Designing a minibinder for a DUF4406 domain-containing protein

The target is a DUF4406 domain-containing protein from Selenomonas.

Target sequence: MKRYYISHPFTGNEEANLADAERIRAELKASYPNICFMNPLGMFGDGGTTDYCTALADAMELLSCCEAIILCPGWERSIGCRAEKAYAIHKGIKITYLNEFNAETAKEKNDECGADKR

Starting binder sequence: QTAREIMKKIVEEHPDPDDLIVLAALLFQVANAGSSSGRSVAISRLLKFFEKSSPEVANAFLEVIKDSKDPEVKRIYKILQKSKDRKEIRENQ

Predicted starting complex, target first:
Amino acid sequence: MKRYYISHPFTGNEEANLADAERIRAELKASYPNICFMNPLGMFGDGGTTDYCTALADAMELLSCCEAIILCPGWERSIGCRAEKAYAIHKGIKITYLNEFNAETAKEKNDECGADKR
Amino acid sequence: QTAREIMKKIVEEHPDPDDLIVLAALLFQVANAGSSSGRSVAISRLLKFFEKSSPEVANAFLEVIKDSKDPEVKRIYKILQKSKDRKEIRENQ
């Protein structure tokens, strides 16, 4: 089973960002049941007892086990997401963006509309 | 200097800190390695990223860590400086 890493902003609105990242993971899983979508938010941080550098280093270890990164909207203003993208480029991990992934999903659903005829 | 002080300096002083933040995180993997083999792997990862970095990023990272009092950071500084010096020699041939 392939592993895709979800890179989602966190800092500044942590509870909402956790909920949004999990919503995205669940929607992606429903559309692509044969892919393991990795949501690192909540895995490595616990509200101040884990060092930010340690959490990022652990997340990059997880990312190194994935074949693609999915950059969620807002990644451009997120230091963590930008660092994850930079590391993914270095490791040759496929760079994808959630909006492009969603456009591909919409195309697949349109192709399935013809099967609904009975 | 601790991990937090290095990361804070990078974020405050550099408008495009992405590669520097990766380097800082890789440096702390070295410092926190629990075994000789784990440390060797962490050093290799740090070196590979550092060697592909631009001269500007490499110099900035060395500047951020050069005055650290942590013995492990001091050792890594020397390793990275040697790597940079060897790269410059090859490029000047």
């Amino acid at each position: 089973m392939k592993r895709y890493y979800i890179s989602h902003p966190f800092t500044g609105n942590e509870e909402a960002n956790l909920a949004d990242a999990e919503r995205i993971r669940a929607e992606l899983k429903a559309s692509y049941p044969n892919i393991c979508f990795m949501n690192p938010l909540g895995m490595f941080g616990d509200g101040g007892t884990t060092d930010y550098c340690t959490a990022l280093a652990d997340a990059m270890e997880l990312l190194s086990c994935c074949e693609a990164i999915i950059l969620c909207p807002g990644w451009e203003r997120s230091i963590g997401c930008r660092a994850e993208k930079a590391y993914a480029i270095h490791k040759g991990i496929k760079i994808t963006y959630l909006n492009e992934f969603n456009a591909e999903t919409a195309k697949e659903k349109n192709d399935e509309c013809g099967a609904d005829k009975r | 200097q601790t991990a937090r002080e290095i990361m804070k300096k990078i974020v405050e002083e550099h408008p495009d800190p992405d590669d520097l933040i990766v380097l800082a995180a890789l440096l702390f993997q070295v410092a926190n390695a629990g075994s000789s083999s784990g440390r060797s792997v962490a050093i290799s990862r740090l070196l590979k990223f550092f060697e592909k970095s631009s001269p500007e990023v490499a110099n900035a990272f060395l500047e951020v860590i050069k005055d650290s009092k942590d013995p492990e950071v001091k050792r890594i500084y020397k390793i990275l400086q040697k790597s940079k010096d060897r790269k410059e020699i090859r490029e000047n041939q």

All structures and binding outcomes here are computed, and none has been measured.

The first candidate carries F28M, in the binder's second helix. Relative to the starting design, it strengthens the predicted association with the target. Both side chains rest against the target's C53, so the contacts alone do not explain the gain, though flexible methionine may fit there more easily than a rigid ring. M28 is carried forward.

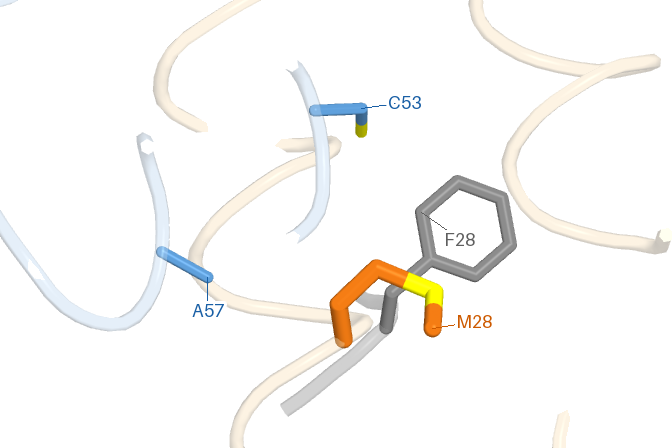
F28M beside the target's C53 and A57, with the old side chain gray, the new one orange and target residues blue. The close-ups each come from a single predicted structure, whose polar contacts are dashed; a bond that most other predictions lack is treated as absent in the text.

The next swap is at the neighboring position. On this prediction, Q29L would make binding much weaker. The binder's glutamine only grazes the target's A57 and E61, while leucine settles against A57. The likely cost is placing a nonpolar group beside an acidic part of the target. Q29 stays.

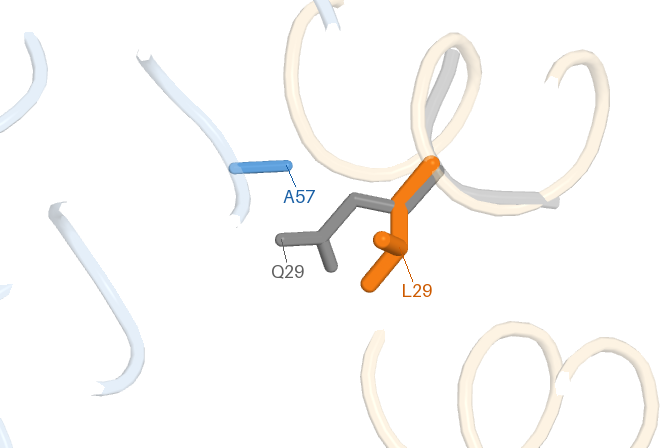
Q29L near the target's A57, with the old binder laid onto the new pose.

Consider P15R, M28A and R45T together, which greatly worsen predicted binding. Beforehand, the binder's loop residue P15 brushes the target's R82, M28 lies against C53, and R45, in the third helix, forms a salt bridge with E61. Afterward, the binder cannot be placed reliably on the target. Lost packing or a lost charge pair could be responsible, and all three swaps are dropped.

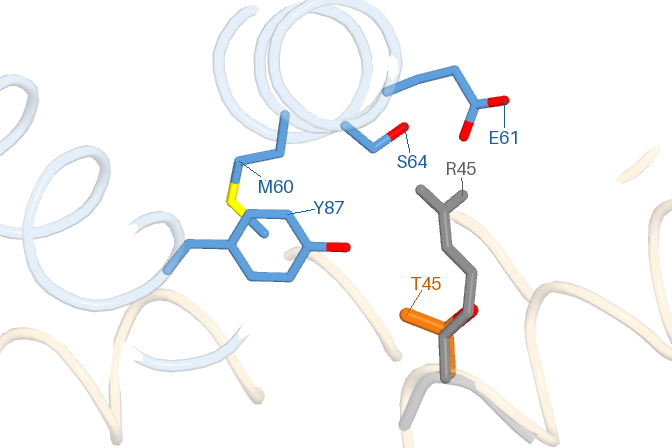
R45T near the target's M60, E61, S64 and Y87, with the variant laid onto the earlier pose.

With D18W, I21F and F49Q in place, the target is predicted to be engaged far less well than by the best design so far. The original D18 pairs with the target's R82, I21 sits against I79 and A83, and F49 meets Y87 and H90. The candidate has no dependable bound structure. It removes a charge, adds two bulky rings and takes another away, and these effects cannot be separated. It is discarded.

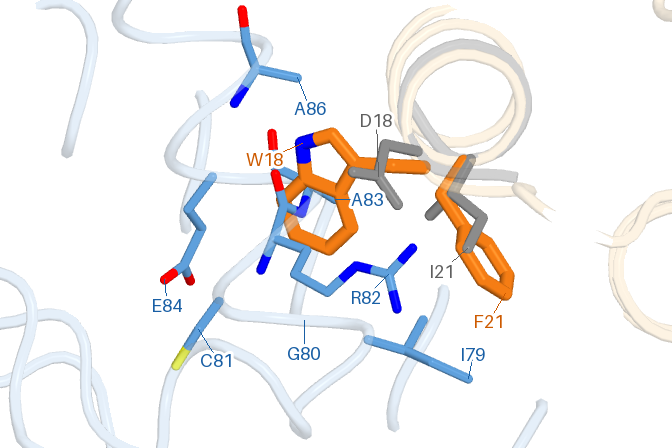
D18W and I21F near the target's I79, R82 and A83, with the variant laid onto the earlier pose.

A3P, R4D and R45M in the binder, when compared with the best design so far, produce much looser predicted binding. In the first helix, A3 had only skimmed the target's C53 and R4 had no lasting contact. Methionine cannot replace R45's salt bridge to the target's E61, and proline may disturb the helix, but the new placement is too uncertain to interpret. None is kept.

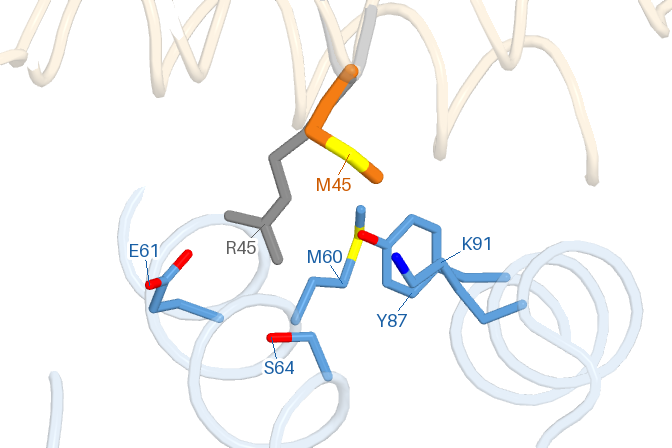
R45M near the target's M60, E61 and Y87, with the variant laid onto the earlier pose.

The next candidate is Q29K, and it is predicted to bind more tightly than the best design so far. Where glutamine made glancing contacts, lysine lies along the target's A57 and E61 and forms a salt bridge with D58. Its carbon chain offers packing, as leucine did, but its positive tip probably suits the acidic surroundings much better. K29 joins M28 in the design.

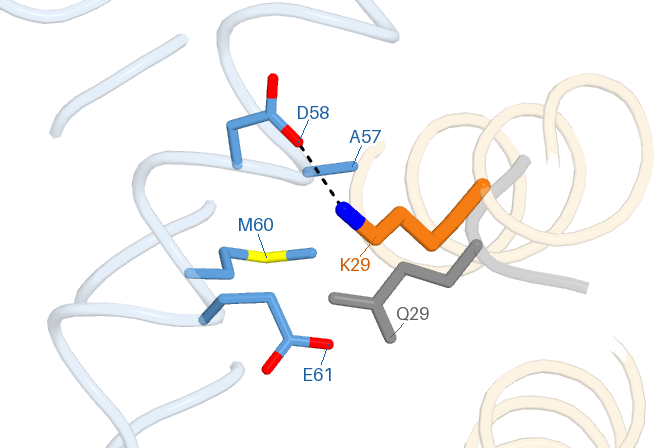
Q29K among the target's A57, D58, M60 and E61.

Relative to this design, A25V weakens the modelled association. The binder's alanine, in the second helix, fits against the target's L56 and A57, and valine also reaches M60. Elsewhere, the binder's M28 gains the target's T54 and K29 gains a salt bridge to E61, but V22 and L26 lose M60, and M7 loses Y52. The branched side chain seems to shift the binder at the expense of its neighbors, so A25 stays.

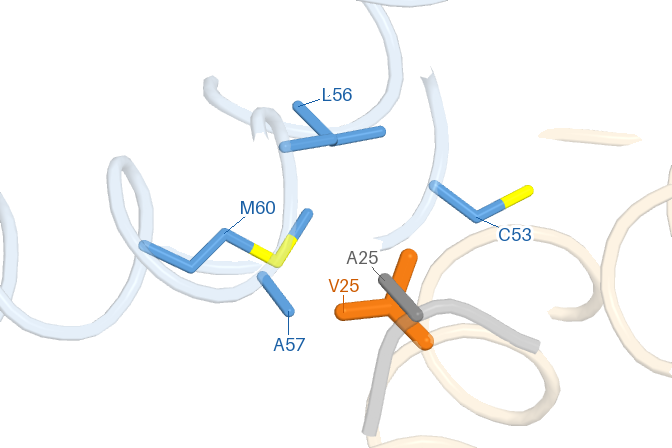
A25V against the target's C53, L56, A57 and M60.

On this prediction, N59K would leave binding about the same. The position lies in the binder's fourth helix, and neither asparagine nor lysine keeps a contact with the target. The added charge apparently has nothing to pair with, and the swap is not adopted.

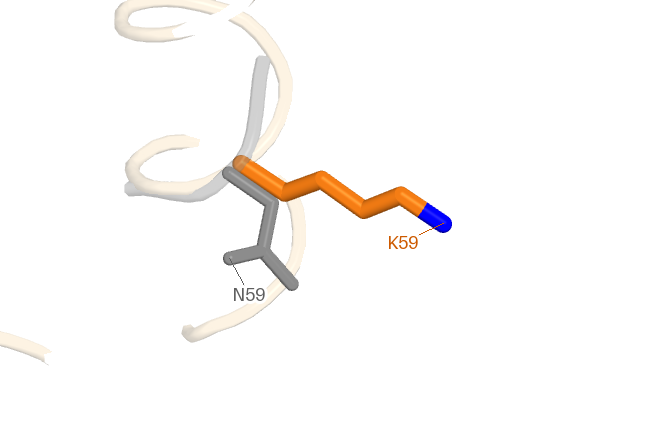
N59K, with no target residue close enough to be drawn.

Consider N32A, which makes little difference to predicted binding. Asparagine, in the binder's second helix, hydrogen-bonds to the target's T54, whereas alanine makes no lasting contact. The bond seems to contribute little, perhaps because water can satisfy the same polar groups. With nothing gained, N32 remains.

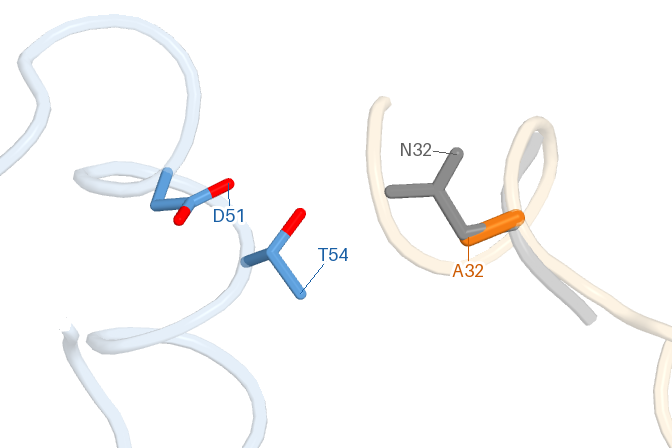
N32A near the target's D51 and T54.

With K29M in place, predicted engagement of the target is far worse than with the best design so far. Methionine still lies against the target's A57 and E61 and adds M60, but the salt bridge to D58 disappears, and the binder's L26 loses M60. Leucine and methionine have now both fared badly here, suggesting that packing cannot stand in for a polar or, better, positive tip. K29 is retained.

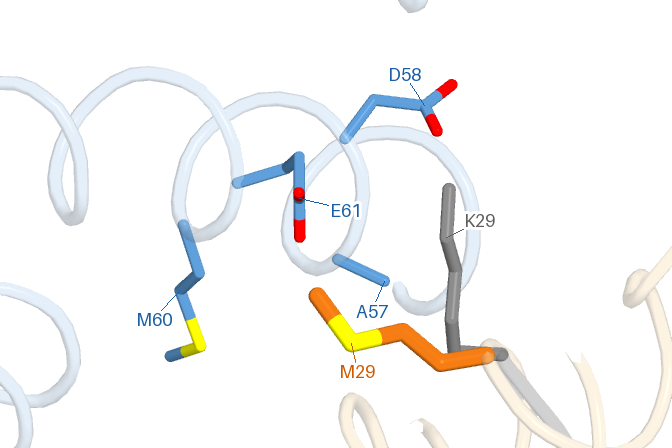
K29M among the target's A57, D58, M60 and E61.

M7F, A31V and K48D in the binder together produce tighter predicted binding than the best design so far. In the first helix, F7 keeps methionine's contacts with the target's Y52 and C53 and extends to I79, although the binder's A3 loses C53. In the third helix, D48 hydrogen-bonds to the target's H90, which lysine hardly reached. Position 31 stays out of steady contact. The broader packing and the new bond are both plausible contributors, but neither is tested alone. All three swaps are carried forward.

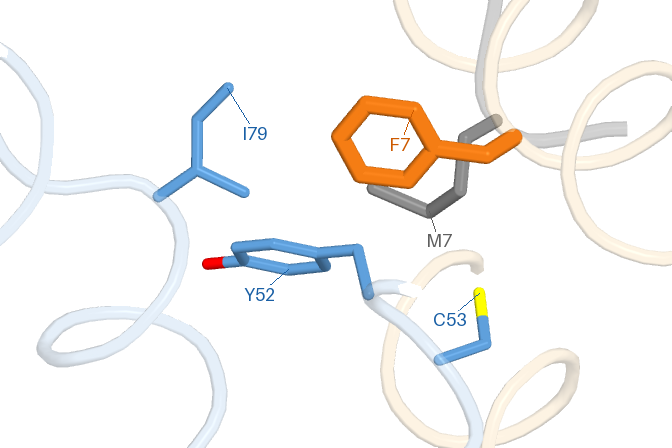
M7F against the target's Y52, C53 and I79.

Next comes I21S, and the resulting binder is predicted to hold the target far more loosely than the best design so far. Isoleucine, in the second helix, nestles against the target's I79 and A83, while serine only skims these and L56. A small polar group probably leaves this hydrophobic patch poorly covered. I21 stays.

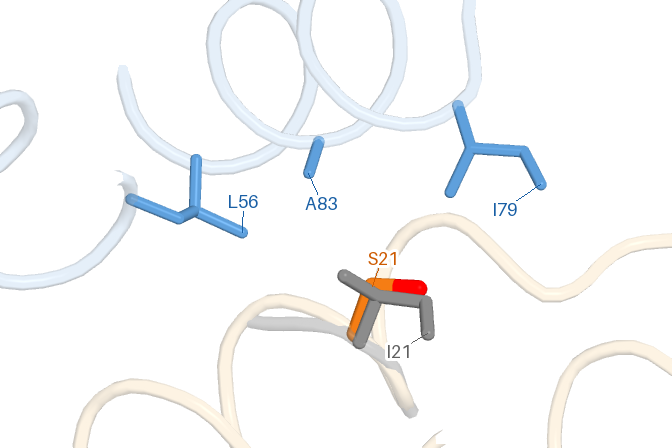
I21S near the target's L56, I79 and A83.

Relative to the best design so far, D16E, A24G and K52G greatly weaken the predicted association. The binder's loop residue D16 forms a salt bridge with the target's R82, which the longer glutamate merely brushes. G24 loses alanine's faint contact with the target's C53, and G52 gives up most of lysine's contact with H90. The binder's R4 gains a salt bridge to the target's D51, but F7 loses I79. The glycines may also loosen their helices, so the cause is unresolved, and the candidate is dropped.

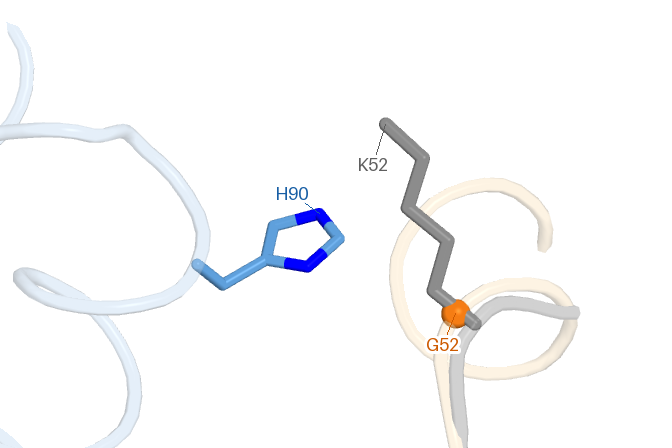
K52G beside the target's H90.

On this prediction, R45L, D48L and F49L, all in the third helix, would make binding much weaker. The original residues supply a salt bridge to the target's E61, a hydrogen bond to H90, and packing against Y87 and H90, respectively. With leucines in their place, no credible complex emerges. Hydrophobic bulk alone seems a poor substitute for this mixed chemistry, and the originals stay.

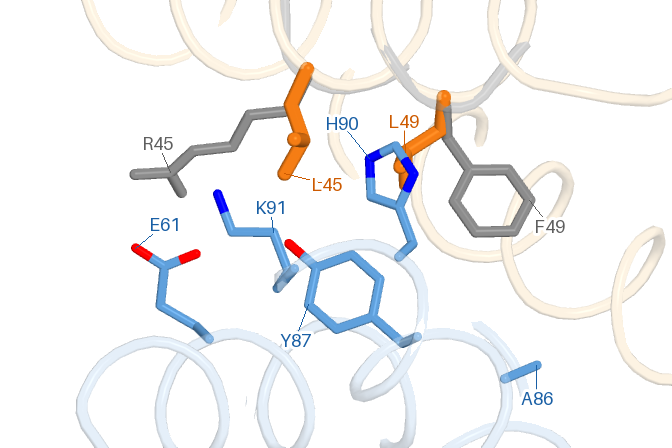
F49L and R45L near the target's E61, Y87 and H90, with the variant laid onto the earlier pose.

Consider A3T, D18Y and D48G, which together worsen modelled binding sharply. T3 loosens alanine's contact with the target's D51. Y18 lies against the target's I79 and R82 but forfeits the salt bridge, and G48 loses the hydrogen bond to H90. Elsewhere, the binder's R4 and A25 pick up the target's D51 and M60, while F7 and N32 lose I79 and T54. The lost polar interactions may outweigh the new packing, though no swap is isolated. None is adopted.

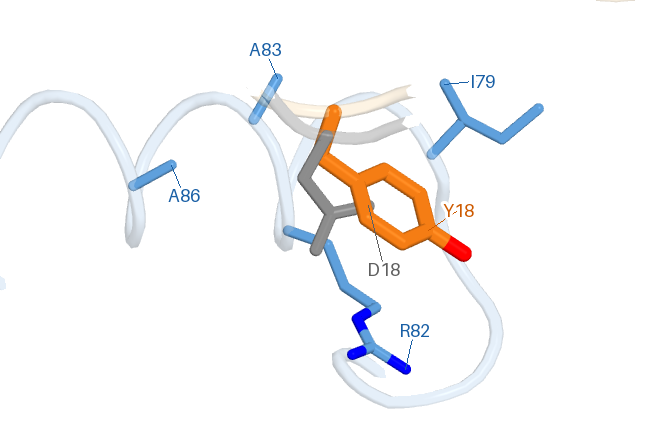
D18Y near the target's I79, R82, A83 and A86.

With I21V in place, the target is predicted to be engaged about as well as by the best design so far. Valine is one carbon smaller than isoleucine but preserves the contacts with the target's I79 and A83. Set beside the serine result, this suggests that a branched hydrophobic group matters more than its exact length. The design keeps I21.

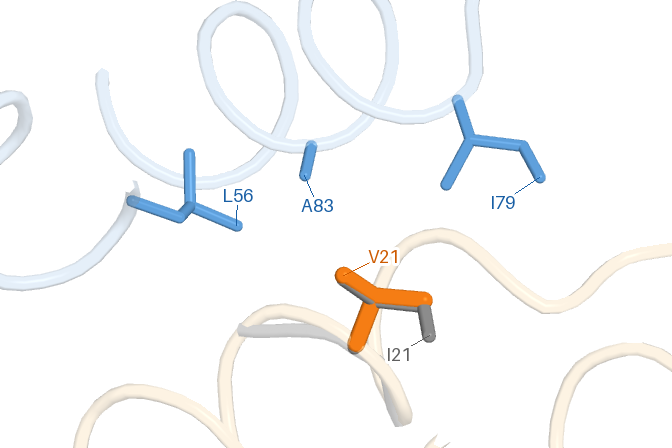
I21V near the target's L56, I79 and A83.

M28Q in the binder, when compared with the best design so far, produces looser predicted binding. Glutamine is similar in length to methionine and still touches the target's C53, so no lost contact accounts for the result. Its polar amide may be less suited to the cysteine than methionine's nonpolar end. M28 stays.

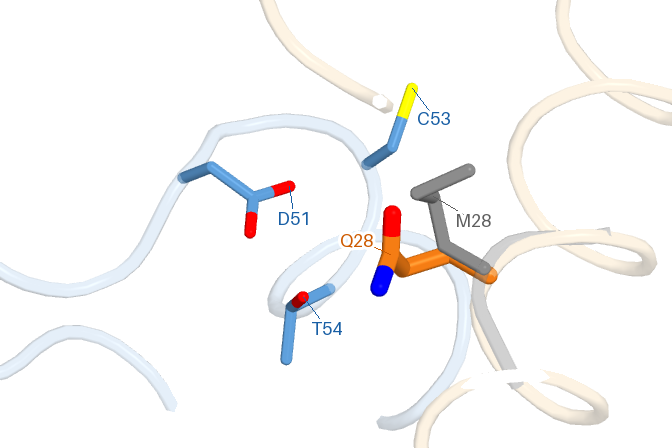
M28Q near the target's D51, C53 and T54.

The swap K8Q gives a binder predicted to hold the target about as tightly as the best design so far. Neither lysine nor glutamine at this first-helix position makes a steady contact with the target, which probably explains why removing the charge matters little. K8 is left in place.

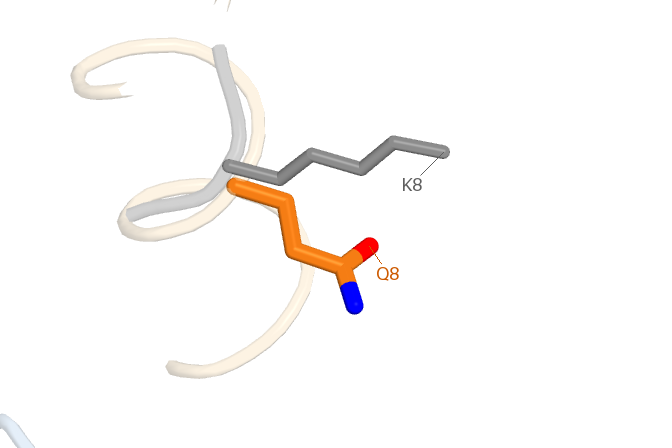
K8Q, with no target residue close enough to be drawn.

The best design overall combines M7F, F28M, Q29K, A31V and K48D. It is predicted to bind far better than the starting design, and its interface is modelled with confidence.

Final binder sequence: QTAREIFKKIVEEHPDPDDLIVLAALLMKVVNAGSSSGRSVAISRLLDFFEKSSPEVANAFLEVIKDSKDPEVKRIYKILQKSKDRKEIRENQ

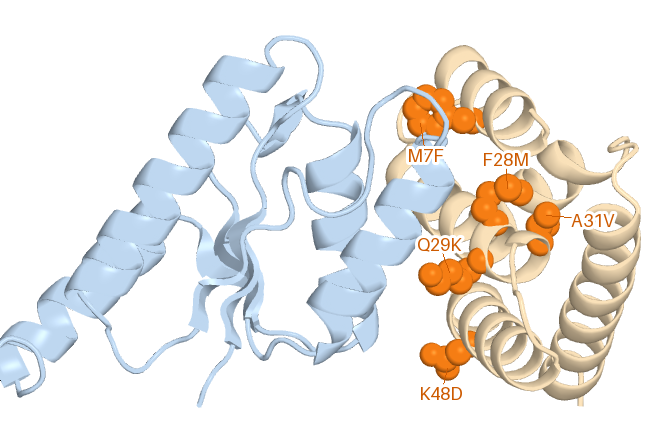
The whole final complex, with the target pale blue, the binder pale orange and the side chains that differ from the start as orange spheres.

The predictions favor a closely fitted hydrophobic center, supplied mainly by the binder's second helix. Position 21 suits isoleucine or valine against the target's I79 and A83, position 25 suits small alanine against L56 and A57, and position 28 prefers methionine to phenylalanine or glutamine against C53. The binder's V22 and L26 cover the target's M60 and Y87, and V11 meets I79, though none of the three is varied. The binder's F7 spans the target's Y52, C53 and I79, but its benefit is seen only alongside other swaps.

Around this center, the predictions favor complementary charges. The clearest case is lysine at binder position 29, facing the target's D58. The binder's D16 and D18 pair with the target's R82, and R45 pairs with E61, while D48, F49 and K52 gather around H90. These look worth keeping, although the evidence comes from combined swaps. Every candidate lacking R45, for example, loses a reliable placement, but each has other changes too. Binder positions 8, 32 and 59 tolerate the swaps tried.

The predictions argue against nonpolar residues at binder position 29, polar ones at 21 or 28, extra bulk at 25, and trading salt bridges for additional packing.